Scientist: The target is an archaeal lipoate--protein ligase.

Target sequence: MDSIVKKQFKVAGGKLLKASFSVDEGKLKDVKITGDFFLYPEEAIEGLILSLNDIEFEESIIEKAVSVYLKDNNAEFVGASPNDVAKLFTQEVEDSK

Starting antibody Fv: VH: QVQLVQSGAEVKKTGSSVKVSCKASGYTFTGLPIHWVRQAPGQALEWMGHFIPIRDQIKYNDKFKGRVTLTVDRSMSTAYMELSSLRSEDTAMYYCKTSLVVRHYWGQGTMVTVSS VL: DIVMTQSPDSLAVSLGERATINCKSSQSLDWTDYDLSFVTWYQQKPGQPPKLLIYWGTSRASGVPDRFSGSGSGTDFTLTISSLQAEDVAVYYCQNSKNGVLTFGQGTKVEIK

Here is the predicted structure of the unmutated complex.
């Protein structure tokens, strides 16, 4: 059983993205994405999440997967980019205390 | 797990139509495009078109000039491809497919044989 | 539309030897910011649907043996089987996916010499 990781990422310009996921053998599992963004059409979120399962846990791979999904489905983020989503998953959490 | 299960083989006369079904399971049907690809015996794969369920958008390969109609039934998680005005050169294996970045899913194929 | 042209049409290779299949596109398939390509390679055996081998030009799909590799950029792409095995007898297809429209090469039949 892999530990669930929760992260959030404040996009330049104000939007907050959140993710819940696990990593198994270097691959993303159990992906959920929420946050203060607009995905058009909204229904695209399920396919986007599905497209991220089992891909390598690596920033450029995640960004490409998001970009490909949006293009293939004629879908669009407003207030976030594929790169912002990739950083959401792969950013290192800073120790603040 | 993702599966695409197609309807059974068809034998048709020239001039008639065929409608092939593709039932999806193991994922949210509206989340991925459905592509239709055919392959005549001994020939290359040929893309016929796709349906993007989240947009109700369809794109056809112009080669078929309006003989192909793609539809979906969301309640049944099923895609359909209808090819009209059949010719003998339409004899082929017809596939539905969808894909995730690292995984591609193909139906098992539907053989359509067109004869006079 | 983007045309994909494979060469050769057929290829006979001795067991354990290298097989090389080329694919040329009518437009660049580069994803330049990522050093990847909108090229997919499939293996197809008789009576079966195509099986994914390589995605994004160079990335090996899960369960695909290390002897399979993809390379190339721009308009010129290559699938290499470093040491041909009996089970590799099949037809191989390249595919463009750059704009959501699928176009396939005509296929390369690989046989044992």
């Amino acid at each position: 059983m892999d530990s669930i990781v929760k992260k959030q990422f404040k996009v330049a310009g104000g939007k907050l993205l959140k993710a819940s996921f696990s990593v198994d053998e270097g691959k993303l599992k159990d992906v959920k994405i929420t946050g203060d963004f607009f995905l058009y059409p909204e229904e695209a979120i399920e396919g986007l999440i599905l497209s991220l399962n089992d891909i390598e846990f690596e920033e450029s791979i995640i960004e490409k997967a998001v970009s490909v999904y949006l293009k293939d489905n004629n879908a669009e983020f407003v207030g976030a980019s594929p790169n912002d989503v990739a950083k959401l998953f792969t950013q290192e959490v800073e120790d603040s205390k | 797990q993702v599966q695409l299960v197609q309807s059974g083989a068809e034998v048709k006369k020239t001039g008639s139509s065929v409608k092939v079904s593709c039932k999806a399971s193991g994922y949210t049907f509206t989340g991925l495009p459905i592509h239709w690809v055919r392959q005549a015996p001994g020939q290359a794969l040929e893309w016929m078109g796709h349906f993007i369920p989240i947009r109700d958008q369809i794109k056809y390969n112009d080669k078929f000039k309006g003989r192909v109609t793609l539809t979906v039934d969301r309640s049944m998680s099923t895609a359909y491809m209808e090819l009209s005005s059949l010719r003998s050169e339409d004899t082929a294996m017809y596939y539905c497919k969808t894909s995730l970045v690292v995984r591609h899913y193909w139906g098992q194929g539907t053989m359509v044989t067109v004869s006079s | 539309d983007i045309v994909m042209t494979q060469s050769p049409d057929s290829l006979a290779v001795s067991l354990g030897e290298r097989a090389t299949i080329n694919c040329k596109s009518s437009q660049s398939l580069d994803w330049t910011d990522y050093d990847l390509s909108f090229v997919t390679w499939y293996q197809q055996k008789p009576g079966q649907p195509p099986k994914l081998l390589i995605y994004w030009g160079t990335s090996r799909a899960s369960g695909v043996p290390d002897r399979f590799s993809g390379s190339g950029s721009g308009t010129d792409f290559t699938l290499t089987i470093s040491s041909l095995q009996a089970e590799d007898v099949a037809v191989y297809y390249c595919q463009n996916s750059k704009n959501g429209v699928l176009t396939f090469g005509q296929g390369t039949k690989v046989e044992i010499k």

The structures and binding changes here all come from computation, and none has been observed in an experiment.

Numbering each chain sequentially, what does heavy Arg55Trp do?

Colleague: It is predicted to destabilize the complex greatly. Heavy Arg55, in CDR-H2, lies against target Pro41 and Asn74 and hydrogen bonds to the Asn74 backbone. The mutant has no reliable modelled pose, but a rigid ring plausibly cannot reach that backbone as arginine does.

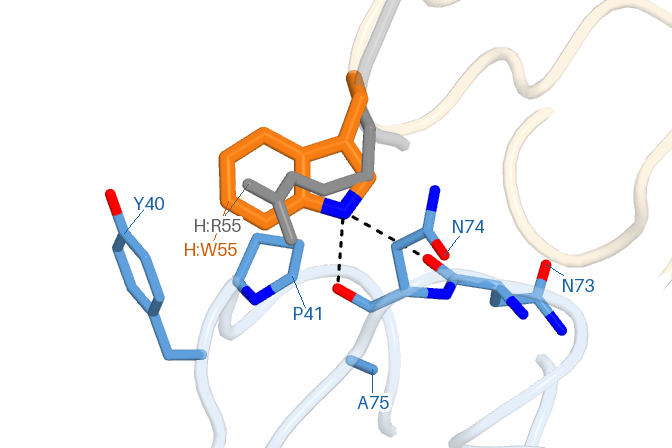
Heavy Arg55Trp near target Pro41 and Asn74, with the old side chain gray, the new one orange and target residues blue. Each close-up shows one of several predicted models, with close polar atoms joined by dashes; the text counts only contacts that most of the models share.

Scientist: What about heavy Val101Ile?

Colleague: Predicted affinity is about the same. This CDR-H3 valine contacts target Ile55 and Ala65, while isoleucine contacts only Ala65. The extra carbon finds no new partner, and valine stays.

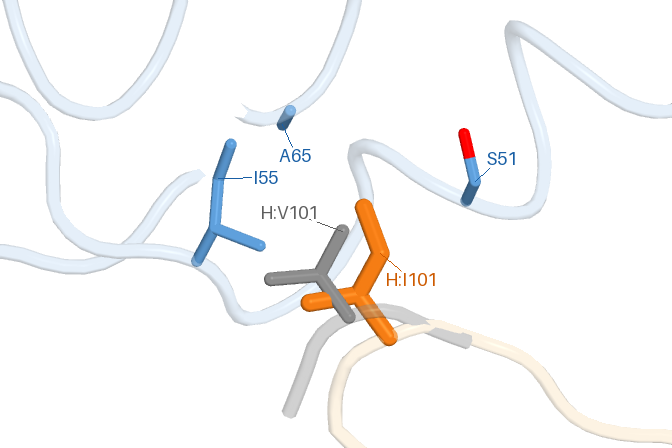
Heavy Val101Ile with target Ser51, Ile55 and Ala65.

Scientist: And heavy Ile54Ser?

Colleague: Computed binding goes down. Heavy Ile54, in CDR-H2, covers target Pro41, Glu43, Ala44 and Asn73. Where the mutant sits is uncertain, though a small polar serine probably leaves too much of that patch uncovered.

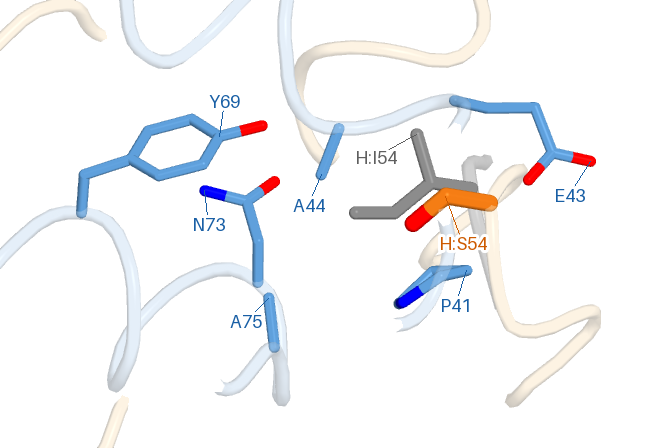
Heavy Ile54Ser with target Pro41, Glu43, Ala44 and Asn73.

Scientist: How does heavy Arg55Lys fare?

Colleague: Predicted affinity is far lower, and the mutant cannot be placed with confidence. Lysine keeps the positive charge, so charge alone seems insufficient. Arginine's flat guanidinium group, with its several hydrogen bond donors, may be what suits the target's Asn74 backbone.

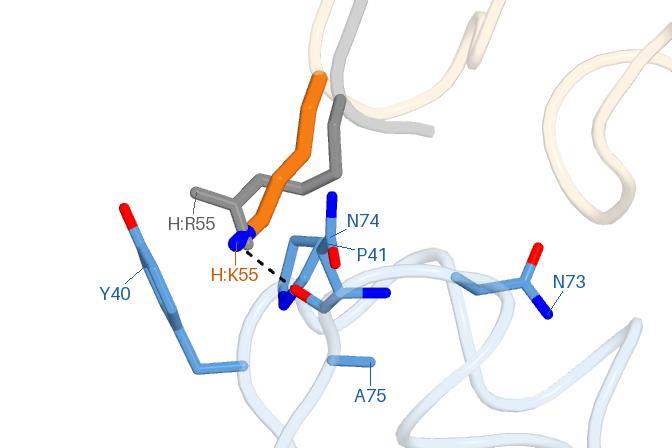
Heavy Arg55Lys with target Tyr40, Pro41 and Asn74.

Scientist: What happens with heavy Tyr27Asp?

Colleague: Computed binding drops sharply. The CDR-H1 tyrosine rests against Leu50 on a target helix. There is no trustworthy pose for the mutant, but a short, charged side chain is likely a poor substitute for a ring beside an oily leucine.

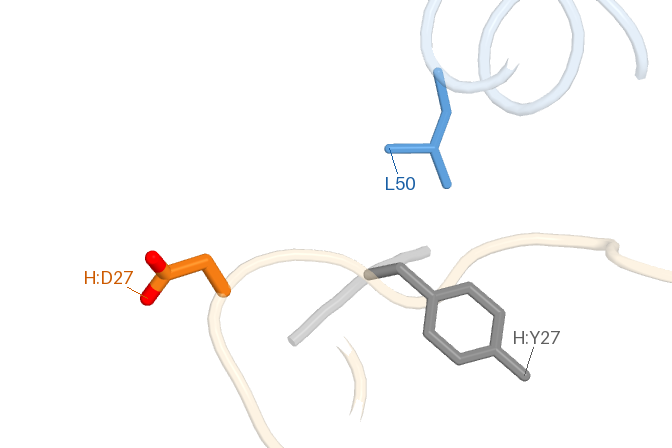
Heavy Tyr27Asp near target Leu50, with the mutant laid onto the earlier design's pose.

Scientist: What does heavy Pro33Ala do?

Colleague: It is predicted to stabilize the complex, and it becomes the baseline. The CDR-H1 proline simply leans on target Asn73, whereas alanine hydrogen bonds to that residue through its own backbone. Proline has no backbone NH to donate, so freeing that group may explain the gain.

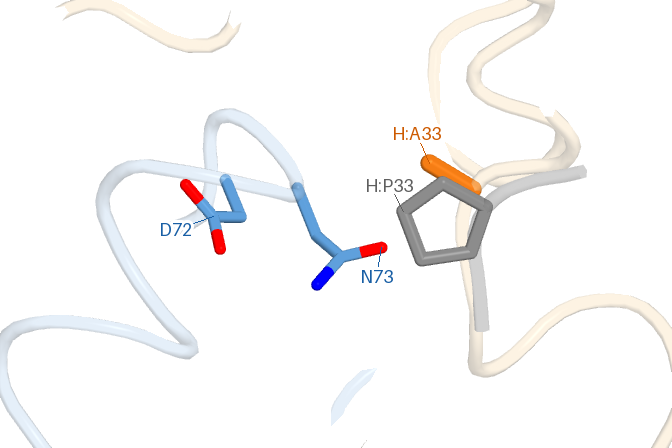
Heavy Pro33Ala with target Asp72 and Asn73.

Scientist: On that baseline, what about heavy Tyr27Ser?

Colleague: Predicted affinity is lower. Serine only grazes target Leu50, where tyrosine makes firm contact. Since an uncharged replacement also loses ground, the missing ring is probably part of the trouble with both serine and aspartate.

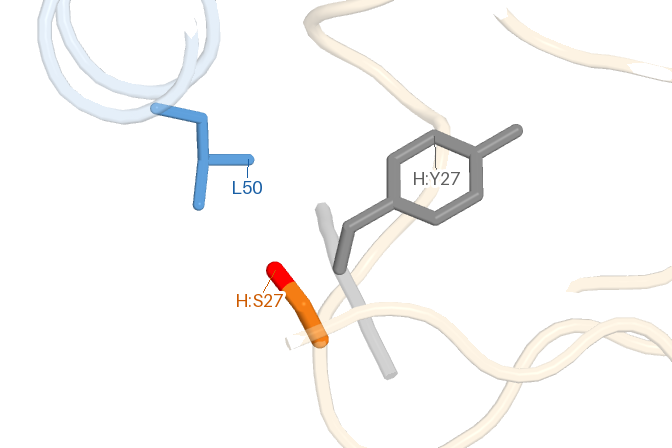
Heavy Tyr27Ser beside target Leu50.

Scientist: And heavy Ile54Met?

Colleague: Computed binding goes up, so the baseline takes on this mutation. In the preceding baseline, isoleucine reaches just target Pro41 and Asn73; methionine keeps both and adds Glu43 and Ala44. Light Ser62 also gains a hydrogen bond to target Asp54. Taken with the serine result, this suggests the patch favors a long, nonpolar side chain that can bend to fit.

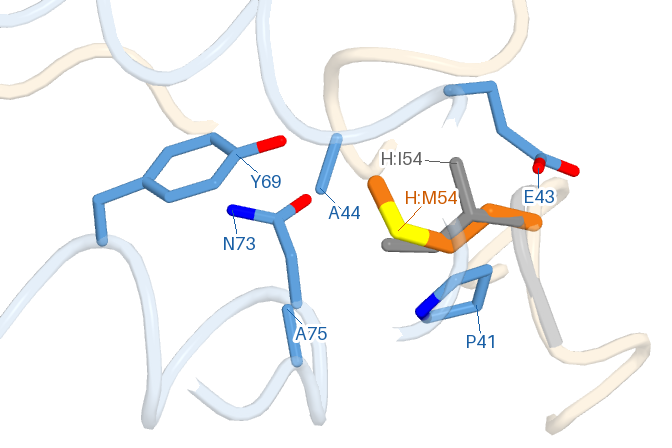
Heavy Ile54Met with target Pro41, Glu43, Ala44 and Asn73.

Scientist: What comes of heavy Arg55Thr?

Colleague: The mutation is predicted to destabilize the complex severely. Arginine here contacts target Tyr40, Pro41 and Asn74, while threonine merely brushes the last two and loses the backbone hydrogen bond. It seems too short for the job. Elsewhere, heavy Leu32 and Gln57 gain contacts, but heavy Arg103 and light Leu36 lose some, and the light Ser62 hydrogen bond disappears.

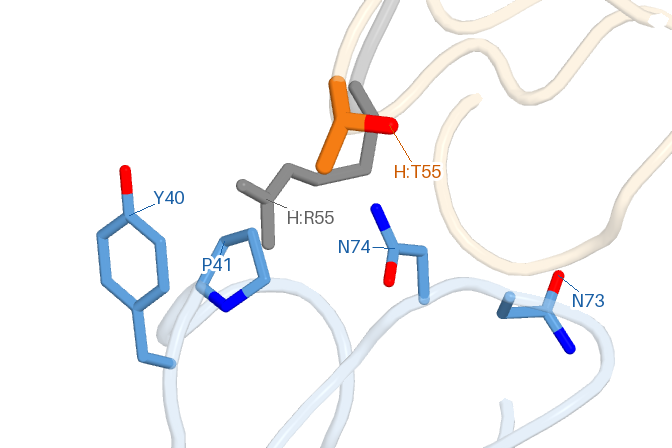
Heavy Arg55Thr with target Tyr40, Pro41 and Asn74.

Scientist: In the light chain, what does Trp31Asp do?

Colleague: Predicted affinity is higher, and this mutant is the new baseline. The CDR-L1 tryptophan lies across Lys64, Ser67 and Val68 of a target helix. Aspartate touches only Lys64 but forms a salt bridge with it, and pairing the charges apparently outweighs the lost coverage. Neighbors may help too, as light Tyr34 gains contact with target Lys64 and light Trp56 with target Ile55.

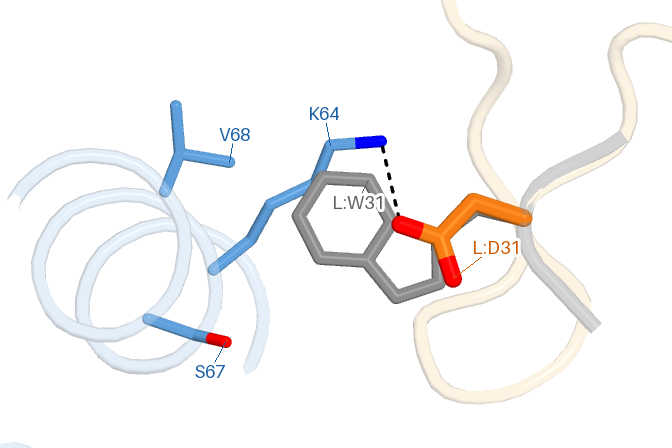
Light Trp31Asp with target Lys64, Ser67 and Val68.

Scientist: How about heavy Arg103Lys?

Colleague: Computed binding is essentially unchanged, so arginine stays. Either residue at this CDR-H3 position forms a salt bridge with target Asp54. Lysine avoids arginine's close approach to the like-charged target Lys29, but it fits less snugly against Asp54, and light Trp56 loses touch with target Ile55. Those effects may cancel, with the positive charge doing the main work.

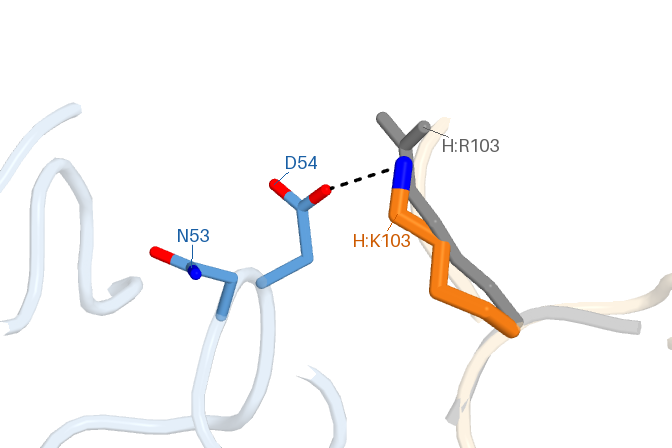
Heavy Arg103Lys with target Asn53 and Asp54.

Scientist: What happens with heavy Val101Arg?

Colleague: Predicted affinity is much lower. In this baseline, valine makes only glancing contact with target Val68 and Asp72. Arginine presses against Val68 and forms a salt bridge with Asp72, while light Trp56 loses its contact with target Ile55. Those contacts don't explain so large a drop. Since isoleucine is tolerated, perhaps the cost lies in fitting a long, charged group into a place suited to compact, nonpolar ones.

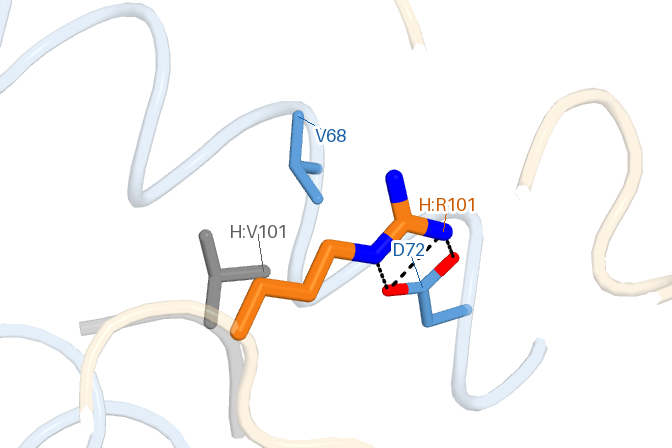
Heavy Val101Arg with target Val68 and Asp72.

Scientist: And heavy Leu100Ala?

Colleague: This one is predicted to stabilize the complex and is carried into the baseline. Alanine in CDR-H3 touches target Leu50 and Ser51, just as leucine does, and the changes are around it. Heavy Thr30 gains contact with target Glu43, heavy Leu32 with Tyr69, and heavy Val101 with Ser51. Heavy Met54 leaves target Glu43, and hydrogen bonds from heavy Thr28 to target Glu46 and from the light Ser37 backbone to target Lys64 are lost. The smaller side chain may let the heavy loops settle better against the helices.

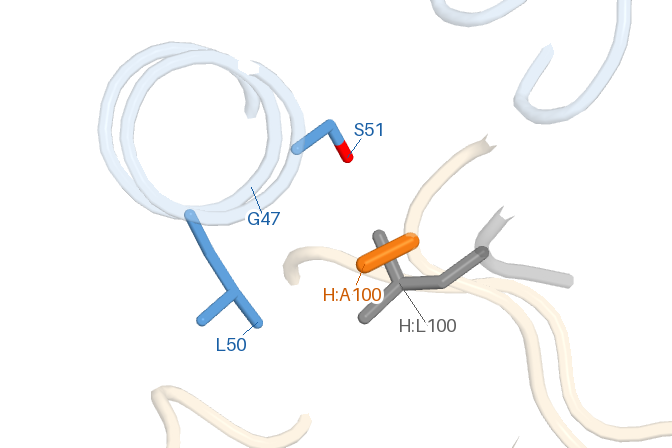
Heavy Leu100Ala with target Gly47, Leu50 and Ser51.

Scientist: What does light Tyr34Gly do?

Colleague: It leaves computed binding about level, and tyrosine is kept. That CDR-L1 residue hydrogen bonds to target Glu63 and lies against Glu63, Lys64 and Ser67, whereas glycine makes no lasting contact. Light Asp31 gains contact with target Lys64, which might compensate in part. Still, a residue can touch a good deal of the target and apparently contribute little.

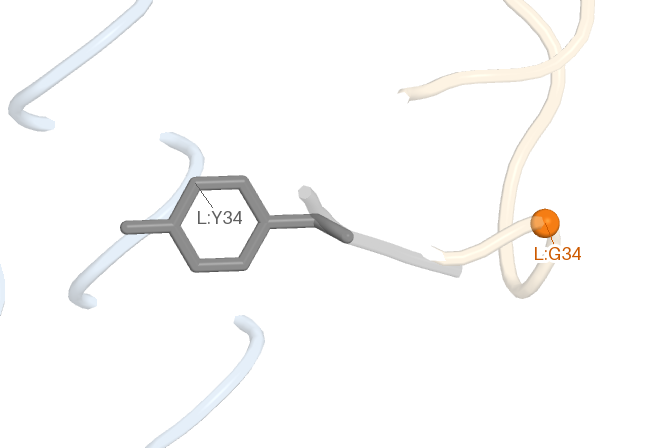
Light Tyr34Gly, with the old binder laid onto the new pose and no target residue close enough to be drawn.

Scientist: What about light Phe38Val?

Colleague: Predicted affinity hardly moves. Neither phenylalanine nor valine at this CDR-L1 position holds a contact with the target, so there is presumably little to lose by shrinking it. The baseline stands.

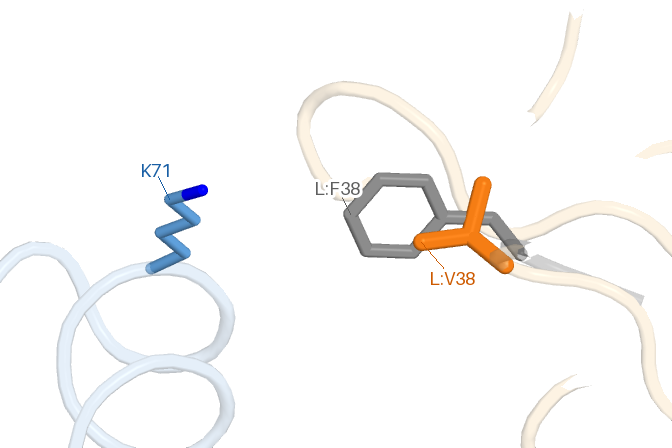
Light Phe38Val with target Lys71.

Scientist: And light Phe38Met?

Colleague: It is predicted to leave the stability of the complex much as it is, and phenylalanine stays. Methionine is longer and more flexible than valine, yet it finds no persistent partner on the target either.

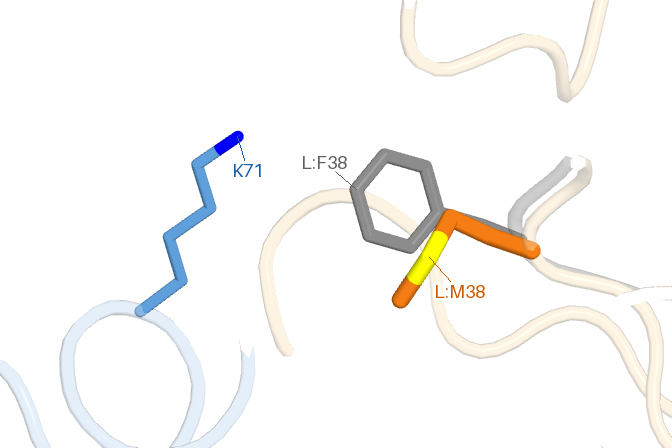
Light Phe38Met with target Lys71.

Scientist: How does heavy Arg55Ile fare?

Colleague: Computed binding goes down. Isoleucine keeps contact with target Pro41 and Asn74 but loses Tyr40, and its side chain cannot hydrogen bond to the Asn74 backbone. Heavy Met54 regains target Glu43 and heavy Arg103 bonds to the target's Asn53 backbone, while heavy Thr30 and light Tyr34 each lose a contact. Nonpolar contact alone does not seem to replace arginine.

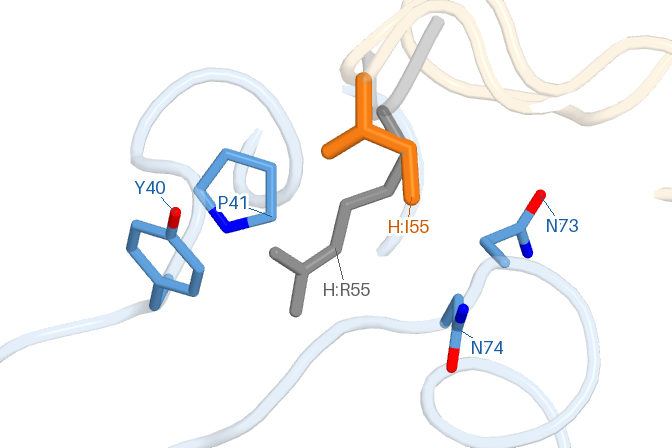
Heavy Arg55Ile with target Tyr40, Pro41 and Asn74.

Scientist: What about heavy Arg55Pro?

Colleague: Predicted affinity is lower. Proline keeps none of arginine's contacts with target Tyr40, Pro41 or Asn74, and heavy Met54 takes over target Glu43 from heavy Thr30. Like the other replacements here, it presumably lacks arginine's combination of reach and hydrogen bonding.

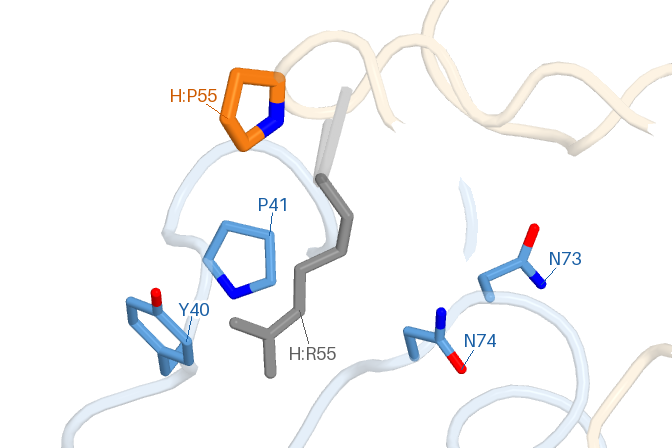
Heavy Arg55Pro with target Tyr40, Pro41 and Asn74.

Scientist: Which design comes out best overall?

Colleague: The one with heavy Pro33Ala + heavy Ile54Met + heavy Leu100Ala + light Trp31Asp. Its predicted affinity is far higher than that of the starting antibody, and its interface is modelled with confidence. In this structure, light Asp31 pairs with target Lys71 instead of Lys64.

Final antibody Fv: VH: QVQLVQSGAEVKKTGSSVKVSCKASGYTFTGLAIHWVRQAPGQALEWMGHFIPMRDQIKYNDKFKGRVTLTVDRSMSTAYMELSSLRSEDTAMYYCKTSAVVRHYWGQGTMVTVSS VL: DIVMTQSPDSLAVSLGERATINCKSSQSLDDTDYDLSFVTWYQQKPGQPPKLLIYWGTSRASGVPDRFSGSGSGTDFTLTISSLQAEDVAVYYCQNSKNGVLTFGQGTKVEIK

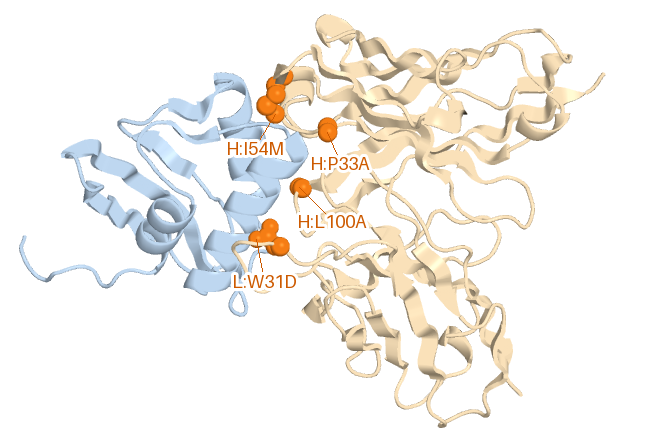
The whole final complex, with the target pale blue, the binder pale orange and the side chains that differ from the start as orange spheres.

Scientist: So what does this target want from a binder?

Colleague: Around target Pro41, Asn73 and Asn74, the predictions favor arginine at heavy 55 to reach the Asn74 backbone, a long nonpolar methionine at heavy 54, and alanine at heavy 33, whose backbone can bond to Asn73. Beside target Leu50, they favor the tyrosine ring at heavy 27 and a small alanine at heavy 100. Heavy 101 does best with a compact nonpolar residue, valine or isoleucine.

They also favor matching charges at particular sites: arginine or lysine at heavy 103 for target Asp54, and aspartate at light 31 for the helix carrying Lys64 and Lys71. Light 34 and 38 appear tolerant of the changes tried.

The predictions argue against replacing heavy Arg55, even with lysine, against small polar residues at heavy 27 or 54, and against proline at heavy 33 or leucine at heavy 100. They also disfavor arginine at heavy 101, even though it gains a salt bridge there.